Nanobody design against a bacterial putative addiction module antidote protein

A helical phenylalanine, set among acidic residues and close to a lysine and a tyrosine, marked the site on this bacterial target, a putative addiction module antidote protein. Structures and effects on binding all came from computer prediction, and none was measured.

Target sequence: MPKRVRDYEEDLVEKLRDIEFAAEYLNASLEDSGEGAEERFLMALRQVAKAHGMTNVAEKSGMARQAMYRALSETGNPELSTLKSLLDAMGLKLAVEQKPRAS

Starting nanobody: QVQLVESGGGLVQAGGSLRLSCAASGFTFSNYIGAWYRQAPGKEREWVAAIIFSSGYTRYADSVKGRFTISRDNAKNTVYLQMNSLKPEDTAVYYCNVEPMFTDSPSSLYWGQGTQVTVSA

A model of the two together, with the target as the first chain:
């Protein structure tokens, strides 16, 4: 019997449609504050936005669709206001937490 | 290459319990989601439970909330599904998976053989 191939993107997107899971996914991308943290967060944000529909997120955030794609690209560096608008469009907000002490 | 081996299935009466295990190798758990899926005859594979390995955050399908518990043991590279209060509707082949986070270029992955769970009335 041939092995069955997974569709990774479809499986992940389905989970990220759940906003509580998406929030925890985004937070997990920042768990390690070292090298690569910003890139991981931007990747996670792209994946969450895709799960909620790129066009839908652009409309709700008040961004042109092309501007949103550029902001979320591998070389993107969205301004704080852009980030807040994208998160708000998906029912999310930024929060600050105290870092755990190193044990 | 990631390898996944499901075990712990069997035949059990309604109301009974089983504990499924998923032995995984070929990665670290820090940037992965552990997940269980099931597929009943004639139905599509459906998601059952997930755990974010780094935080331990868990999420369940509505049909199993309060009855199933997903957990992990990072030292053993193992994902578990504790199934309590089993119903005939839970009869399916159960599959585990580990899903990399924060990438658009994952390695090719395949479903394993799964483990059969049969719940008799």
């Amino acid at each position: 019997m041939p092995k069955r191939v997974r569709d990774y993107e479809e499986d992940l997107v389905e989970k990220l449609r759940d906003i509580e899971f998406a929030a925890e996914y985004l937070n997990a991308s920042l768990e390690d504050s070292g090298e690569g943290a910003e890139e991981r967060f931007l990747m996670a944000l792209r994946q969450v936005a895709k799960a909620h529909g790129m066009t839908n997120v652009a409309e709700k955030s008040g961004m042109a669709r092309q501007a949103m794609y550029r902001a979320l690209s591998e070389t993107g560096n969205p301004e704080l206001s852009t980030l807040k608008s994208l998160l708000d469009a998906m029912g999310l907000k930024l929060a600050v937490e105290q870092k755990p002490r190193a044990s | 290459q990631v390898q996944l081996v499901e075990s712990g299935g069997g035949l059990v009466q309604a109301g009974g319990s089983l504990r499924l295990s998923c032995a995984a190798s070929g990665f670290t758990f820090s940037n992965y989601i552990g997940a269980w899926y099931r597929q009943a005859p004639g139905k599509e594979r459906e998601w059952v439970a997930a755990i974010i390995f780094s935080s331990g955050y868990t999420r369940y399908a509505d049909s199993v909330k309060g009855r199933f518990t997903i957990s992990r043991d990072n030292a053993k590279n193992t994902v578990y599904l504790q199934m309590n209060s089993l119903k005939p509707e839970d009869t399916a082949v159960y599959y585990c998976n580990v899903e990399p986070m924060f990438t658009d270029s994952p390695s090719s992955l395949y479903w394993g053989q799964g483990t059969q769970v049969t719940v008799s009335a």

Residues were numbered sequentially along each chain, without an antibody scheme. The binder's CDR2 covered target F21, while CDR3 ran past target Y8 and reached Y25. Each candidate was made from and compared with the parent sequence, the best design up to that point.

The first candidate carried Y57→F/E99→Q/P100→K/S105→D. In CDR2, Y57 had rested on target F21 and E24. In CDR3, E99 had formed a salt bridge with target K15 while lying near the like-charged D11, P100 had packed on target Y8, and S105 had no steady contact. The predicted complex appeared more stable, and this became the parent sequence. F57 also reached target E20, K100 kept a backbone hydrogen bond to Y8, and D105 grazed that ring. Q99 hydrogen-bonded to target K15 and the Y8 backbone and packed on Y8 and L12. Relief of charge repulsion may have helped, but no replacement was isolated.

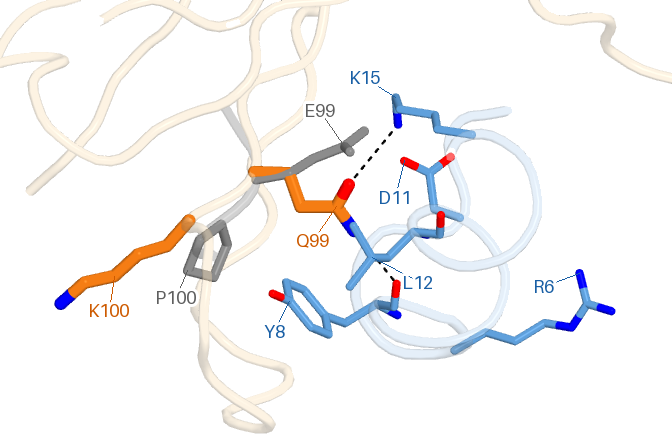
E99→Q and P100→K near target Y8, D11, L12 and K15, with old side chains gray, new ones orange and target residues blue. Throughout, dashed lines are the polar contacts of just the one model drawn; the text follows the consensus of the predictions, so the two can differ.

F102→G removed a CDR3 ring that had lain against target Y25, A28, S29, R40 and A44. Predicted binding came out about equal, and the parent sequence stayed. Glycine kept only the backbone hydrogen bond to Y25. New packing by binder N31, I52 and M101 may have offset the loss.

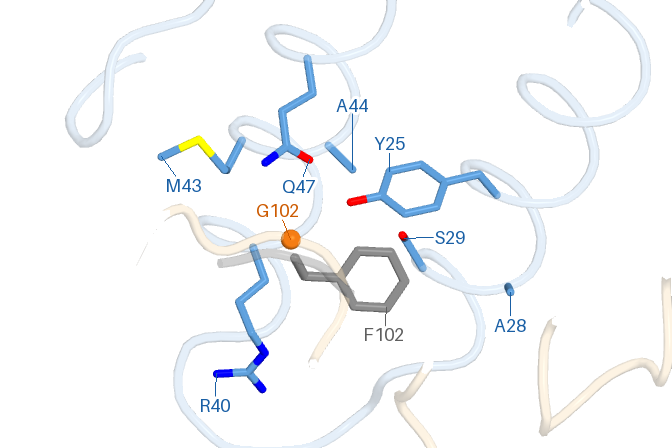
F102→G beside target Y25, A28, S29, R40 and A44.

F53→I/S108→R changed a CDR2 and a CDR3 residue, neither in steady contact with the target. Modelled binding improved, and both were carried forward. I53 still made no lasting contact, R108 brushed target Y8, and binder L109 gained packing on target D11. These small changes did not clearly explain the gain.

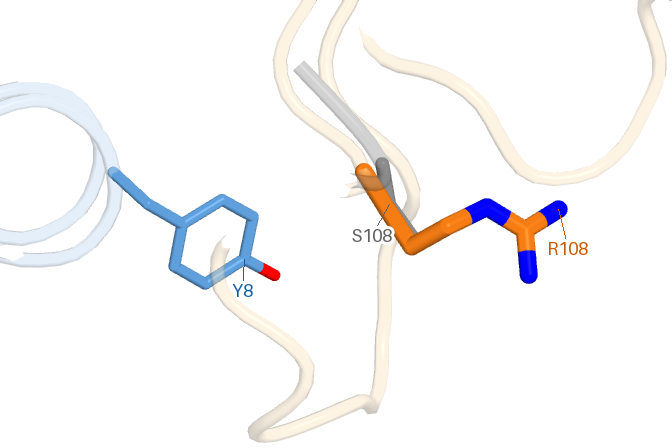
S108→R near target Y8.

F29→L altered a CDR1 residue that had no steady target contact. Binding was predicted to be better, and the replacement joined the parent sequence. L29 also stayed off the target, while binder I52 gained packing on target Y25 and binder Y37 and L109 lost theirs on D11. Any benefit was presumably indirect, perhaps through loop shape.

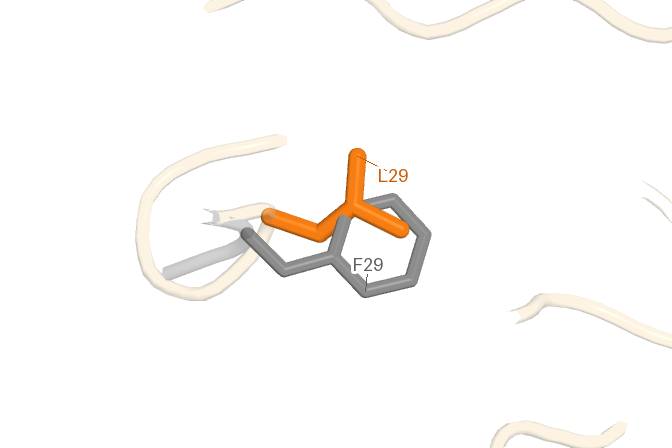
F29→L, with no target residue close enough to be drawn.

Next came I52→V/R108→W. In CDR2, I52 had packed on target F21, E24 and Y25, whereas R108 had only skimmed Y8. Computed binding worsened, and the pair was dropped. W108 remained marginal, and the shorter V52 no longer reached Y25. That lost packing was a plausible cause, despite a new hydrogen bond from binder S55 to target E24.

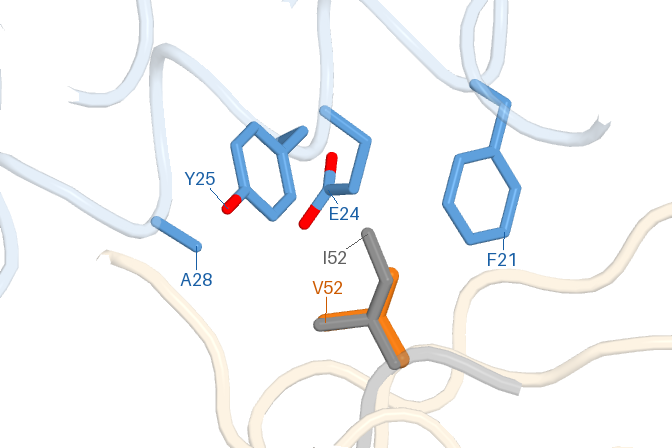
I52→V against target F21, E24 and Y25.

M101→L/D104→M replaced CDR3 residues that had leaned on target Y25 and M43, respectively. The modelled complex appeared far less stable than with the parent sequence, which was retained. Both contacts survived and M104 added target E9, but the backbone hydrogen bonds from binder F102 to target Y25 and from binder T103 to target Q47 disappeared. The pair probably shifted the loop tip.

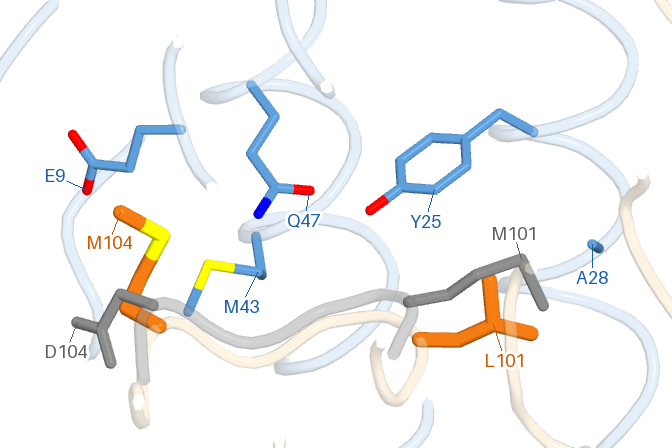
M101→L and D104→M near target E9, Y25 and M43.

Q99→E/L109→D placed acids in CDR3, where Q99 had engaged target Y8 and L12 and L109 had covered D7 and Y8. Predicted binding came out about level, so the parent sequence stood. E99 regained the salt bridge to target K15 but lost its Y8 contacts, and D109 sat near the like-charged D11. Attraction and repulsion may have cancelled, and glutamine did not seem indispensable at 99.

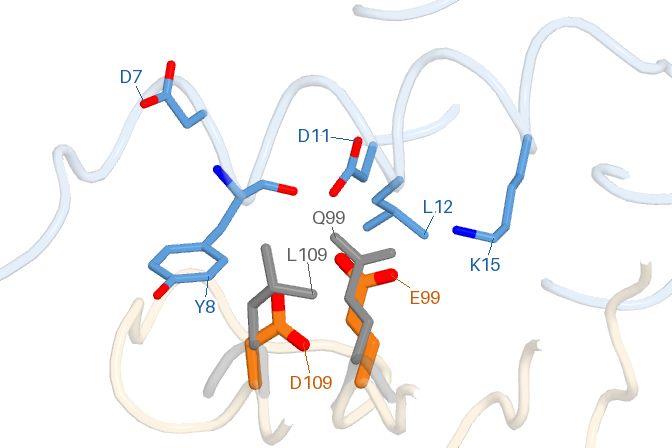
Q99→E and L109→D among target D7, Y8, D11, L12 and K15.

F57→V shrank the CDR2 side chain that had spanned target E20, F21 and E24. Modelled binding was impaired, and valine was not kept. V57 touched only E24, suggesting that a large ring was needed to reach across to F21.

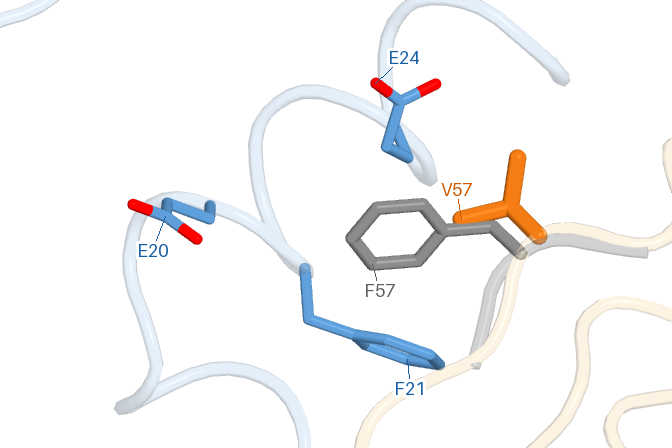
F57→V beside target E20, F21 and E24.

In R59→Y/N97→V, the outgoing CDR2 arginine had packed on target F21 and formed salt bridges with D18 and E20, and the CDR3 asparagine had hydrogen-bonded to target D11. Binding was expected to be poorer, and the candidate was set aside. Y59 still packed on D18 and F21 but could not pair with the acids, and V97 made no steady contact. Either loss of a polar partner could have been responsible.

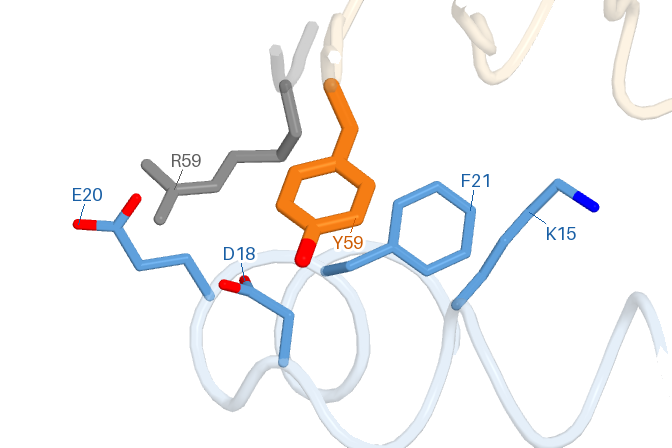
R59→Y near target D18, E20 and F21.

D104→F/L109→W put aromatics in CDR3, where the old residues had touched target M43 and target D7 and Y8, respectively. Computed binding held, leaving the parent sequence unchanged. F104 additionally reached target E9 and Q47, and W109 reached D11, so broader contact alone brought no evident benefit. Tolerance of a hydrophobe at 104 cast some suspicion on M101→L in the earlier pair, without proving it responsible.

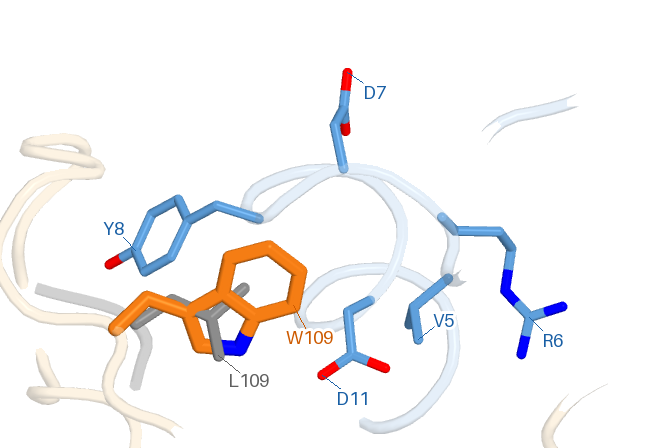
L109→W beside target D7, Y8 and D11.

I52→P/F57→N changed the CDR2 residues that together had covered target E20, F21, E24 and Y25. The predicted complex appeared far less stable, and the pair was rejected. P52 retained only F21, N57 only E24, and binder R59 lost its salt bridge to target E20. Thinning the hydrophobic cover around F21 was the likely cost, and proline may also have distorted the backbone.

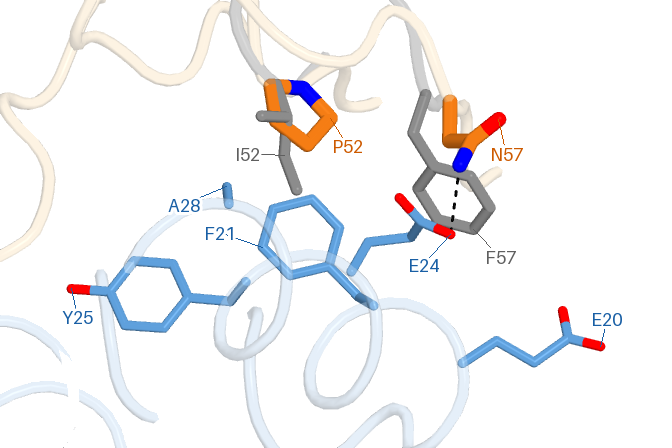
I52→P and F57→N around target E20, F21, E24 and Y25.

F102→L revisited the CDR3 ring lying on target Y25, A28, S29, R40 and A44. Modelled binding came out far weaker, and phenylalanine stayed. L102 held on to Y25 and S29 alone, and binder I52 lost its packing on Y25. Since glycine had been tolerated in an earlier parent sequence, lost bulk was not a sufficient explanation. Branched leucine may have fitted awkwardly and blocked the adjustment that glycine allowed.

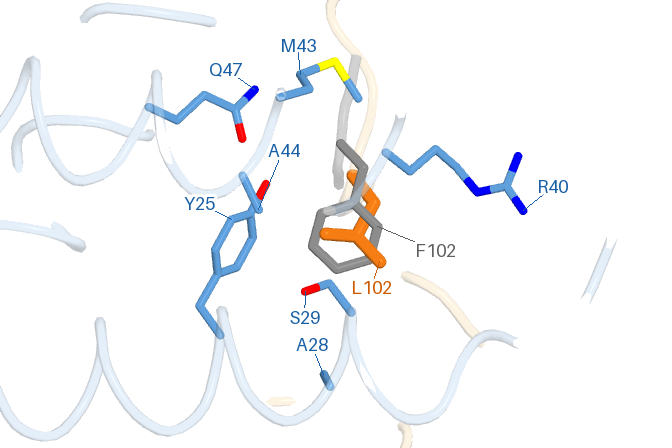
F102→L beside target Y25, A28, S29, R40 and A44.

I52→W/D105→W enlarged a CDR2 residue seated on target F21, E24 and Y25 and a CDR3 residue at the fringe of Y8. Predicted binding was severely impaired, and neither was adopted. The nanobody could not be placed reliably, so no new contacts could be read. Crowding at 52 was a reasonable but untested explanation.

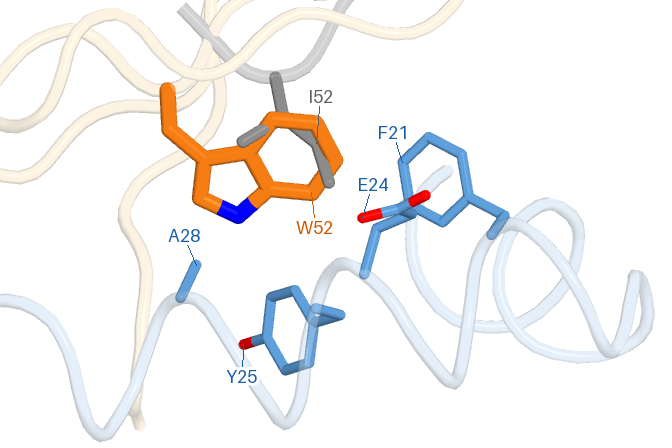
I52→W near target F21, E24 and Y25.

A50→K/P106→G replaced a CDR2 alanine packed on target K15 and F21 and a CDR3 proline that grazed target V5 and Y8. Binding was predicted to be better, and this became the parent sequence. K50 kept the packing, hydrogen-bonded to the K15 backbone and formed a salt bridge with target D18, while G106 remained peripheral. Lysine's nonpolar stem and charged tip seemed suited to a ring bordered by an acid, although glycine may have contributed.

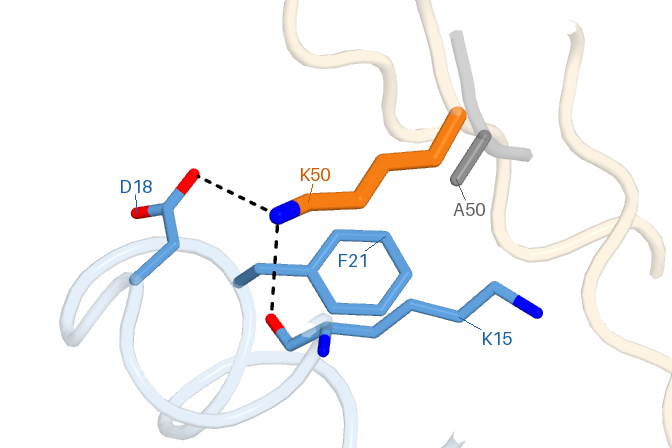
A50→K among target K15, D18 and F21.

I33→R/T103→V altered a CDR1 residue nestled against target K15, F21 and Y25 and a CDR3 residue that had packed on Y8 and bonded through its backbone to Q47. Computed binding worsened sharply, and the pair was discarded. No dependable binding geometry emerged. Burying arginine beside target K15 was probably unfavorable, though valine's share was unknown.

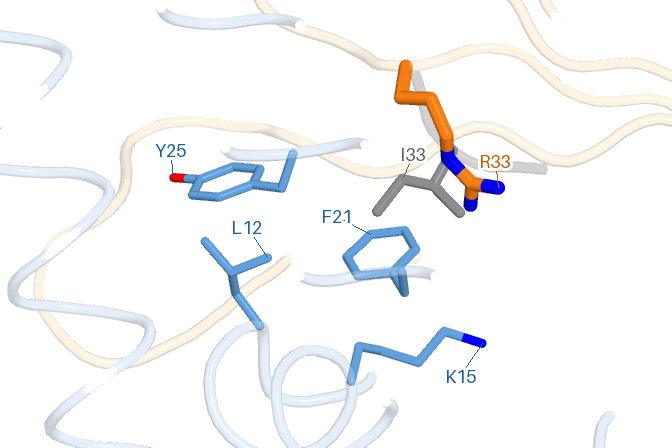
I33→R near target K15, F21 and Y25.

I51→W enlarged a CDR2 residue that had scarcely met target F21. The modelled complex appeared less stable, and the parent sequence was kept. W51 touched F21 just as lightly, so the contacts offered no explanation. This position usually faces a nanobody's core, where tryptophan may have been too large.

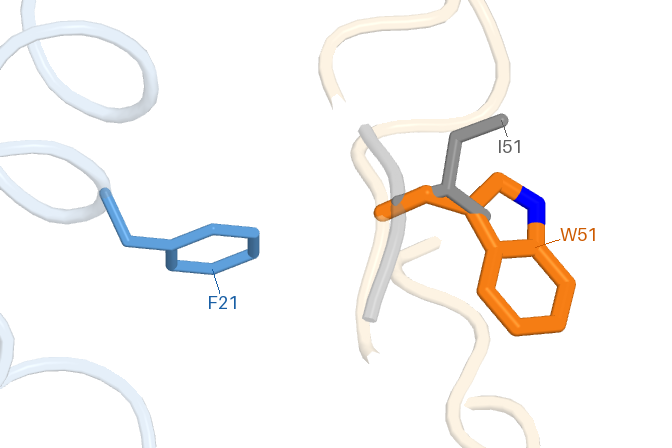
I51→W near target F21.

The best design carried F29→L/A50→K/F53→I/Y57→F/E99→Q/P100→K/S105→D/P106→G/S108→R. Its interface was predicted with confidence, and its computed binding was far better than that of the starting nanobody.

Final nanobody: QVQLVESGGGLVQAGGSLRLSCAASGFTLSNYIGAWYRQAPGKEREWVAKIIISSGFTRYADSVKGRFTISRDNAKNTVYLQMNSLKPEDTAVYYCNVQKMFTDDGSRLYWGQGTQVTVSA

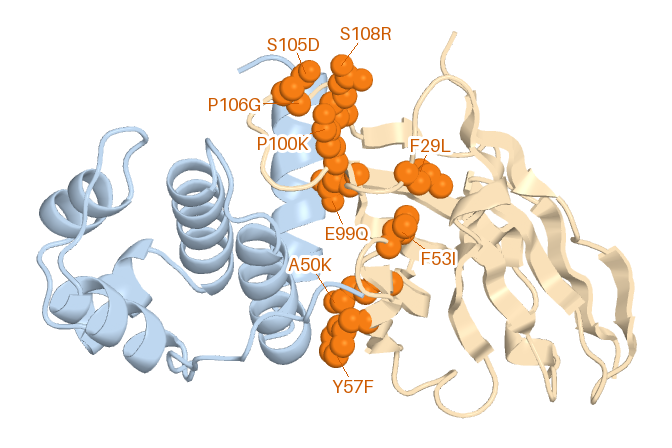
The whole final complex, with the target pale blue, the binder pale orange and side chains that differ from the start as orange spheres.

Overall, the predictions favored a well-fitted hydrophobic cover over target F21 and Y25, with isoleucine at binder 33 and 52 and an aromatic ring at 57. They favored positive side chains at binder 50 and 59, facing target D18 and E20, and polar ones at 97 and 99, near target D11 and K15. The CDR3 tip did well with M101, F102 and T103 and their arrangement of backbone bonds to target Y25 and Q47. Valine at 57, leucine at 102 and tryptophan at 51 were each disfavored alone. Resizing 52, charging 33 and removing the charge at 59 also looked best avoided, though that evidence came only from paired replacements.